Designing a Minibinder for a Polaribacter PIR Superfamily Protein

A helical protein surface that mixes oily side chains with charged ones poses a chemical problem. A binder must shield the nonpolar patches from water while accommodating the acids and bases around them. The target here, a PIR superfamily protein from Polaribacter, offers such a surface to a minibinder of 65 residues. Nothing was tested at the bench, so all structures and changes in binding described here are computed predictions.

Target sequence: MNNSNNINKSASDTQITEKINLEELDLWISFLNSFSDEYTNLVTKASNSANKEELKNQLLNTFKNNETILNDIVNYKRATHNFIECIDLECDSFYRDTYTKIKKAYRLHFQECNLLNKKVFFRVS

Starting binder sequence: SEKEEKEKIVEEISKALLELQDEAQELIRQGARSDLSDEAKEKIRAIIEAIKREMQSDFSLISSL

This is the structural model for those sequences.
Amino acid sequence: MNNSNNINKSASDTQITEKINLEELDLWISFLNSFSDEYTNLVTKASNSANKEELKNQLLNTFKNNETILNDIVNYKRATHNFIECIDLECDSFYRDTYTKIKKAYRLHFQECNLLNKKVFFRVS
Amino acid sequence: SEKEEKEKIVEEISKALLELQDEAQELIRQGARSDLSDEAKEKIRAIIEAIKREMQSDFSLISSL
Repeated sequence: MNNSNNINKSASDTQITEKINLEELDLWISFLNSFSDEYTNLVTKASNSANKEELKNQLLNTFKNNETILNDIVNYKRATHNFIECIDLECDSFYRDTYTKIKKAYRLHFQECNLLNKKVFFRVS
Repeated sequence: SEKEEKEKIVEEISKALLELQDEAQELIRQGARSDLSDEAKEKIRAIIEAIKREMQSDFSLISSL
């Protein structure tokens, strides 16, 4: 009876990658919480602006996206934590594709948050 | 002027946030090495946590300007 562990050379590489991904998600959670905590202060700053209606709308949409990404991360971590083992390639592909989708959304969101931080202060010139 | 100084500060903080995120991501990758001592892993972890706190503080500074 063969009990080989299906060593694709890289069981430890897969585990290392998963650990890195989970820790990156924790880093992203930290940033997303910072934006969430400061949202009302940013809205207050935008209310003193000549362009306040547009800025407040942009801040609201970005806040909604912030909460969506945060929820997606939490759901991803819960799913991977409760999953005993991925048995097939479709399962592995699903989690890899889900992580990639979250990373793309986070990266665009991070850039938008930085842009809004500037817009709150730089308009009016 | 005061307004120009605030704009410079916000620009510098925004750049720092990007650099801090990139640095933390690299440290996460380095800290996953299996050949690190427990002491080295702990030091890397502490630096990552300090970066997270600095990013939070920087964000709070922007909103308080």

The binder lays two helices against the target. The first runs past target F122, F121, K118, F110, L27 and I20, and the second meets target S30, F31, F35, E38 and N117. Each mutant is made from the best design so far and compared with it, and substitutions always refer to the binder.

1. S64D places an acid at the end of the second helix, where serine only grazes target K45. The mutant ranks far lower and is set aside. Aspartate finds no stable partner, binder F59 loses contact with target S34, and binder I62 loses target F121. The contacts do not reveal the cause, although a negative charge may be unwelcome at the end of the binder that faces target E38.

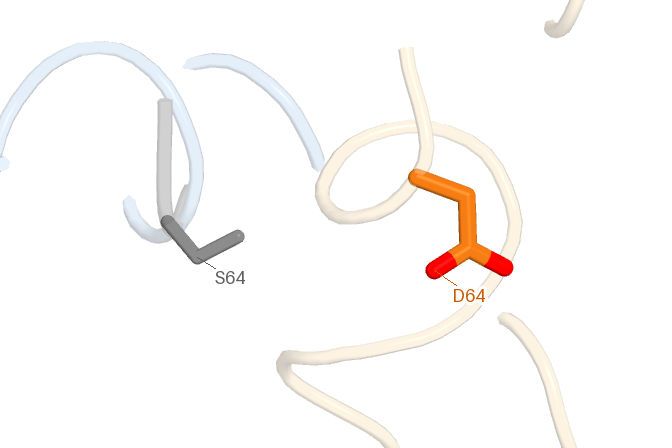
S64D, with the old binder laid onto the new pose and the old side chain gray and the new one orange; target residues are blue in close-ups, but none is near enough to appear here. Dashes in these pictures mark polar contacts in a single prediction; some don't hold up in repeat predictions, and the text doesn't count them.

2. Q21H and S64H introduce two histidines. Q21, in the first helix, rests against target L27, Y106 and F110 and hydrogen bonds to Y106, while S64 only brushes target K45. The pair outperforms the starting design in silico, and both substitutions are carried forward. H21 preserves all of glutamine's contacts, H64 lies against target N41 and hydrogen bonds to it, and binder S14 now touches target K118. A flat, polar ring plausibly suits the aromatic surroundings of position 21, but either histidine could account for the gain.

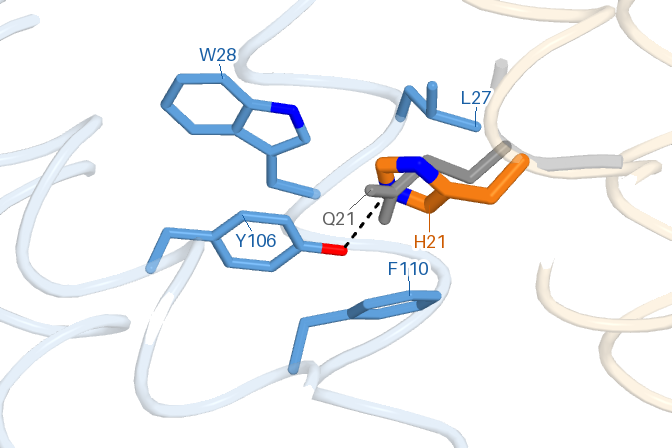
Q21H, shown with target L27, W28, Y106 and F110.

3. L18E puts an acid in place of a first-helix leucine that leans on target F110. Predicted binding is essentially unchanged, and leucine stays. Glutamate still touches F110 and adds a hydrogen bond to target N114. The new bond may simply offset the cost of drawing a charged group partly out of water.

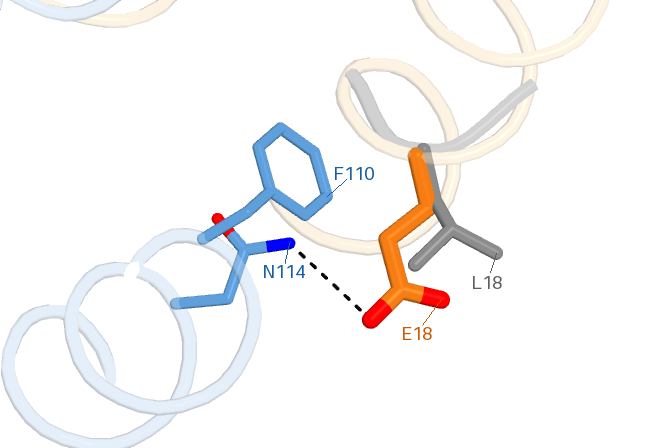
L18E, shown with target F110 and N114.

4. E11R reverses the charge of a first-helix residue that lies against target K118 and forms a salt bridge with it. The calculation strongly disfavors the mutant, so E11 is retained. Arginine makes only glancing contact with target F122, and binder S14 also loses K118. The damage could come from removing the bridge or from bringing two positive charges together, and this mutant alone cannot distinguish the two.

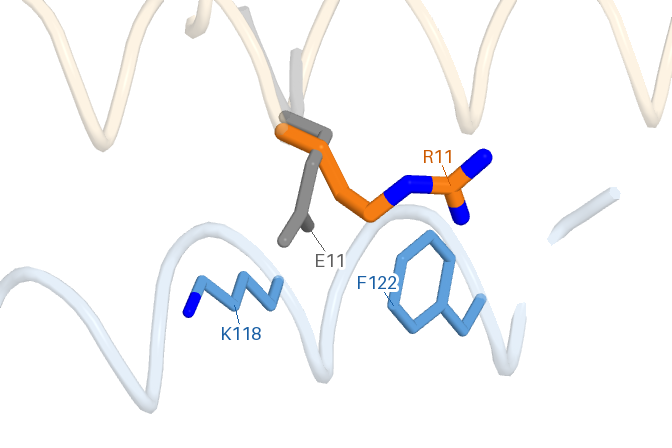
E11R, shown with target K118 and F122.

5. E7I exchanges an acid early in the first helix, resting on target F122, for a branched hydrocarbon. The mutant ranks higher and becomes the best design so far. Isoleucine contacts both target F121 and F122, and covering these rings with a nonpolar side chain is the likely benefit. Binder K6 also reaches F121, and binder L17 reaches target F110. The gain comes despite a few lost contacts, including the hydrogen bond from H64 to target N41, and despite binder K41 approaching the like-charged target K19.

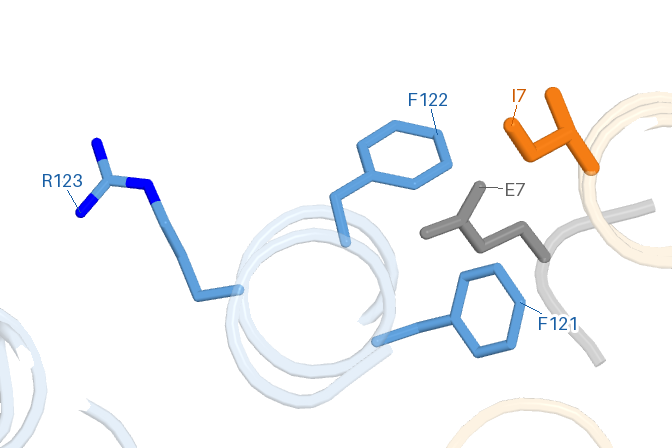
E7I, shown with target F121, F122 and R123.

6. I28K introduces a charge late in the first helix, where isoleucine nestles among target I20, E23, E24 and L27. The substitution is predicted to diminish binding sharply and is dropped. The binder adopts a different pose in which lysine has no lasting target contact. The two glutamates might seem to invite a base, but this position apparently needs to cover the nonpolar surface of I20 and L27.

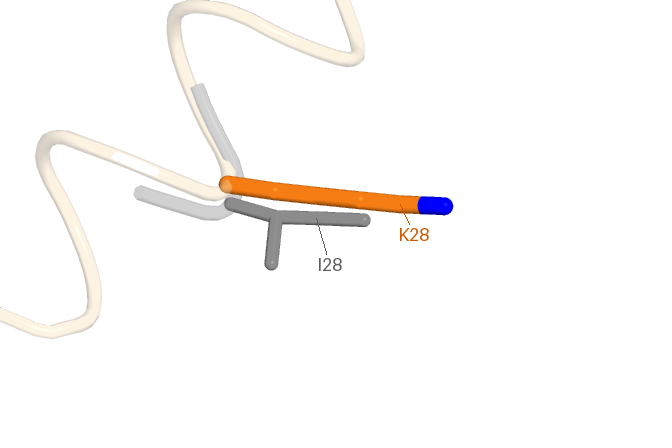
I28K, with the old binder laid onto the new pose and no target residue near enough to be drawn.

7. K3P and I62V alter opposite ends of the binder. K3 skims target S125, and I62, late in the second helix, sits against target N117. This mutant underperforms in silico, and neither change is kept. Proline has no steady partner, whereas valine touches target N117 and F121. The second helix gains contacts, but in the first, S14 and L17 lose theirs with target K118 and F110. Proline may disturb the start of its helix, or valine may fill its space less well, and the two effects cannot be separated.

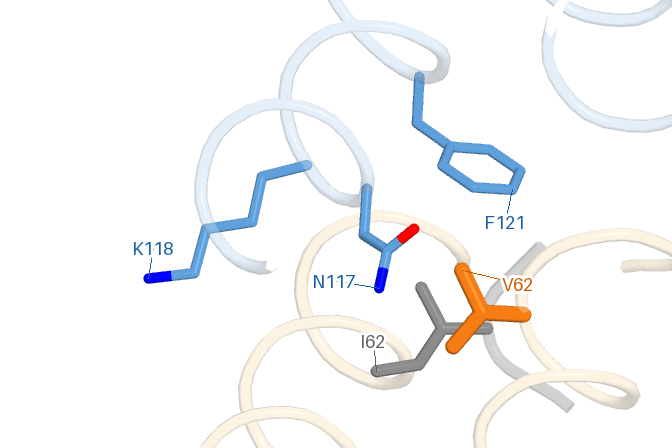
I62V, shown with target N117, K118 and F121.

8. K52N and I62Y both change the second helix, shortening a lysine that lies along target L27 and S30 and enlarging the isoleucine beside target N117. Predicted binding is greatly reduced, and the pair is discarded. No reliable pose emerges from which to read new contacts. Asparagine may be too short to cover L27, or tyrosine too bulky for its site, but neither explanation is established.

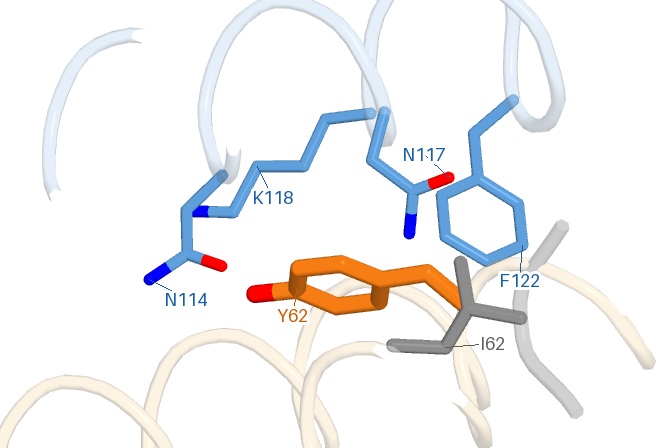
I62Y, shown with target N114, N117, K118 and F122.

9. S60A removes the hydroxyl from a second-helix serine that touches target E38 and hydrogen bonds to it. The mutant ranks about level with the best design so far, which keeps its serine. Alanine maintains the contact without the bond. That bond seems dispensable, perhaps because binder S63 and H64 also supply hydrogen bonds to E38 in the parent design.

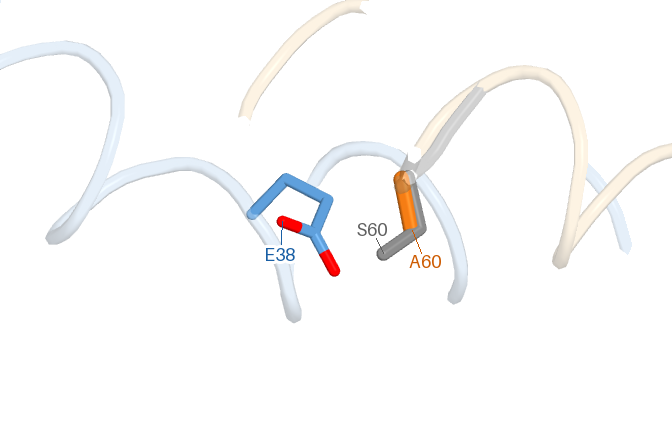
S60A, shown with target E38.

10. F59Y and H64E modify the far end of the second helix. F59 is surrounded by target F31, F35, E38, C113 and N117, with a backbone hydrogen bond to N117, while H64 bonds to target E38 and touches target N41. The calculation disfavors the combination, and it is not adopted. Tyrosine keeps most of the ring's contacts and a hydrogen bond to N117, but trades target C113 for S34. Glutamate gives up both of histidine's partners and merely grazes target K45. Repulsion from E38 would fit the earlier result with S64D, although tyrosine's added hydroxyl may also carry a cost.

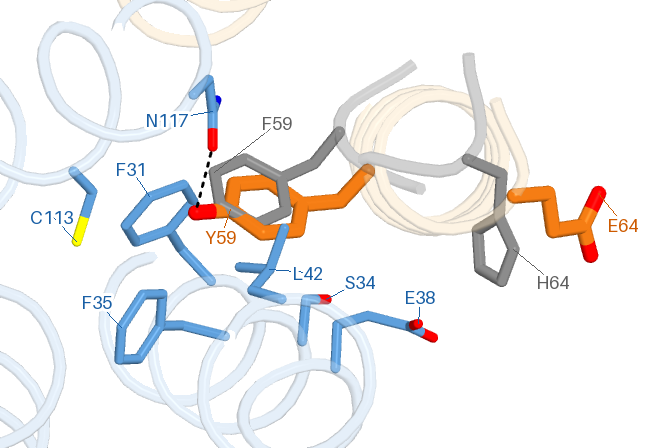
F59Y and H64E, shown with target F31, S34, F35, E38, L42, C113 and N117.

11. H21L substitutes a purely nonpolar side chain for the histidine that contacts target L27, Y106 and F110 and hydrogen bonds to Y106. The mutant falls far behind in silico, and histidine remains. The binder can no longer be placed with confidence. Glutamine and histidine both bond to Y106 and leucine cannot, which suggests that this largely hydrophobic site needs a polar partner for the tyrosine.

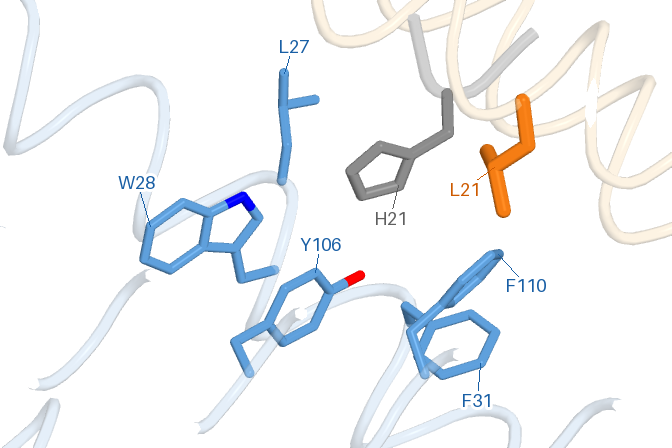
H21L, shown with target L27, W28, F31, Y106 and F110.

12. I62M replaces the branched side chain against target N117 with a longer, flexible one. Predicted binding drops steeply, so I62 is kept. Methionine reaches target F121 as well as N117, yet binder K6 loses F121, S14 loses target K118, and the salt bridge from E11 disappears. Methionine may nudge the neighboring first helix out of place. The earlier valine and tyrosine mutants are consistent with a need for isoleucine's particular shape, though each carried a second substitution.

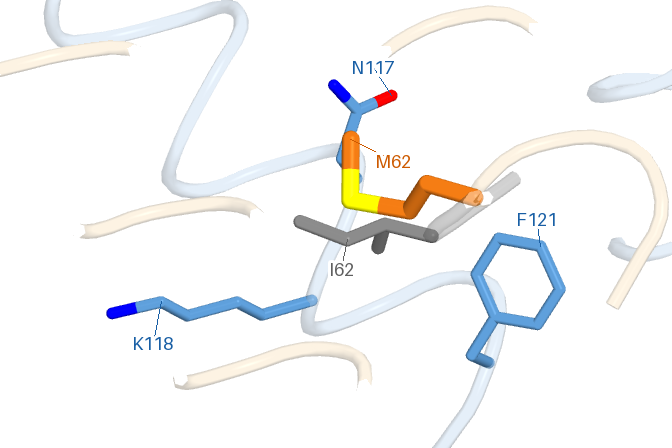
I62M, shown with target N117, K118 and F121.

13. E11Y puts a neutral aromatic residue in place of the glutamate paired with target K118. The calculation shows no clear preference, and the design is left as it was. Tyrosine makes no persistent target contact, so the salt bridge is lost at little apparent cost. This points to the positive charge as the likelier problem with E11R.

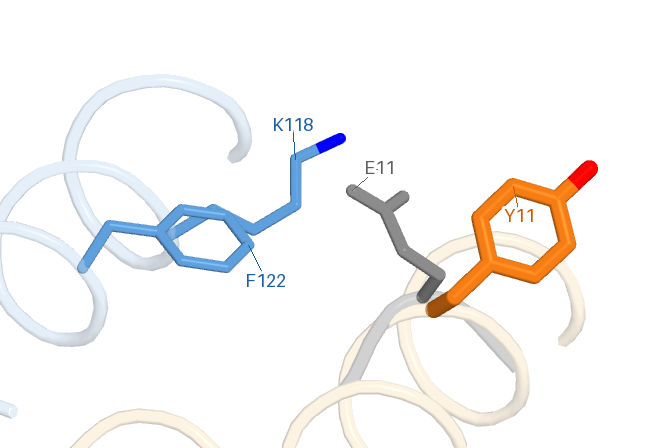
E11Y, shown with target K118 and F122.

14. A24N and R29E change two first-helix residues. A24 sits against target L27, while R29 touches target I20 and forms a salt bridge with target E24. The mutant ranks much lower and is abandoned. Its pose is too uncertain for contacts to be assigned. Asparagine could crowd L27 with a polar group, and glutamate could turn attraction to target E24 into repulsion. Either might be enough.

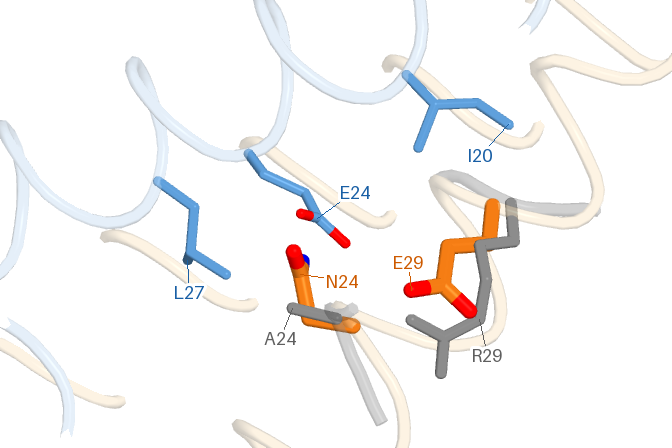
R29E and A24N, with the mutant laid onto the earlier design's pose and shown with target I20, E24 and L27.

15. K3R and F59W enlarge two side chains, the lysine that brushes target S125 and the phenylalanine among target F31, F35, E38, C113 and N117. Together they are predicted to diminish binding, and neither is carried forward. Arginine comes close to the like-charged target R123. Tryptophan gains target S34 but loses E38 and the backbone hydrogen bond to N117, while the first helix loses contacts with target K118 and F110. Both charge repulsion and an oversized ring are plausible causes.

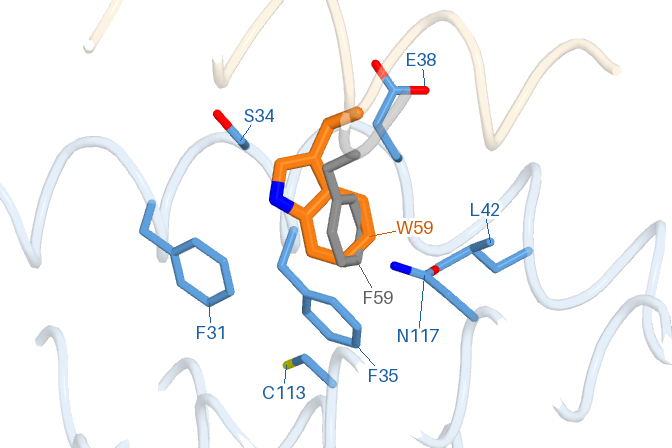
F59W, shown with target F31, S34, F35, E38, L42, C113 and N117.

16. E11A trims the salt-bridge partner of target K118 to a methyl group. Predicted binding stays about the same, and glutamate is retained. Alanine has no stable contact with the target. Since both a small and a large neutral residue are tolerated, the bridge appears to contribute little, and the penalty for arginine is best read as repulsion from K118.

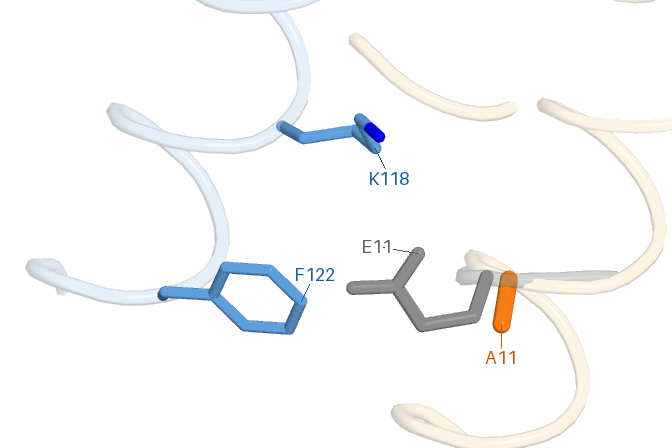
E11A, shown with target K118 and F122.

17. I7V and A24L shrink one nonpolar residue of the first helix and enlarge another. I7 covers target F121 and F122, and A24 touches target L27. The mutant underperforms by a wide margin in silico and is not kept. No dependable pose is found. Valine may cover the rings less fully, but both mutants that enlarge A24 lose a confident pose, which hints at limited room beside L27. Neither tests position 24 alone.

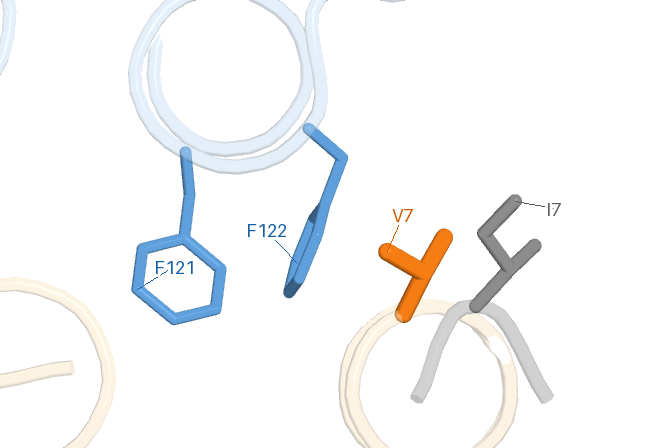
I7V, shown with target F121 and F122.

The best design overall is mutant 5, which carries E7I, Q21H and S64H. It ranks far above the starting design, and its interface is predicted with confidence.

Final binder sequence: SEKEEKIKIVEEISKALLELHDEAQELIRQGARSDLSDEAKEKIRAIIEAIKREMQSDFSLISHL

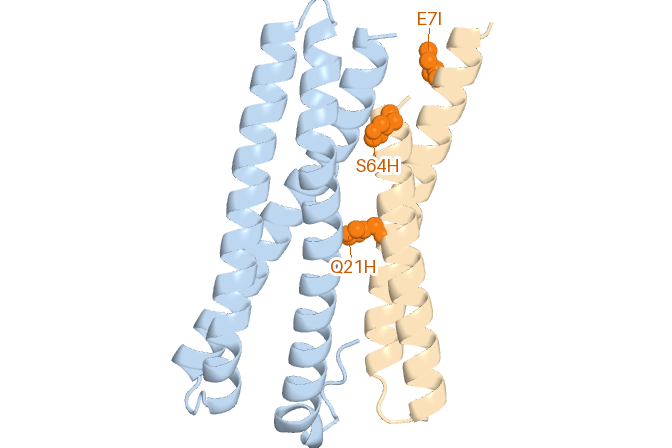
The final complex, with the target pale blue, the binder pale orange and the side chains that differ from the start shown as orange spheres.

Along the first helix, the predictions favor nonpolar cover at two separate patches, with isoleucine at binder position 7 against target F121 and F122 and at position 28 against target I20 and L27. Between them, position 21 appears to need a side chain that can both fit against the aromatic rings and hydrogen bond to target Y106, as histidine does. A small residue at 24 and arginine at 29, opposite target E24, are the safer choices, though the evidence comes from paired substitutions.

Along the second helix, the predictions favor isoleucine at 62, beside target N117. With less certainty, they support phenylalanine at 59 against target F31 and F35, lysine at 52 along target L27, and histidine at 64 near target E38 and N41. Binder positions 11, 18 and 60 are more forgiving, and the polar bonds added or removed there make little computed difference. The changes to avoid are a positive charge at 11, lysine at 28, leucine at 21, methionine at 62 and an acid at 64, and probably extra bulk at 24 or 59.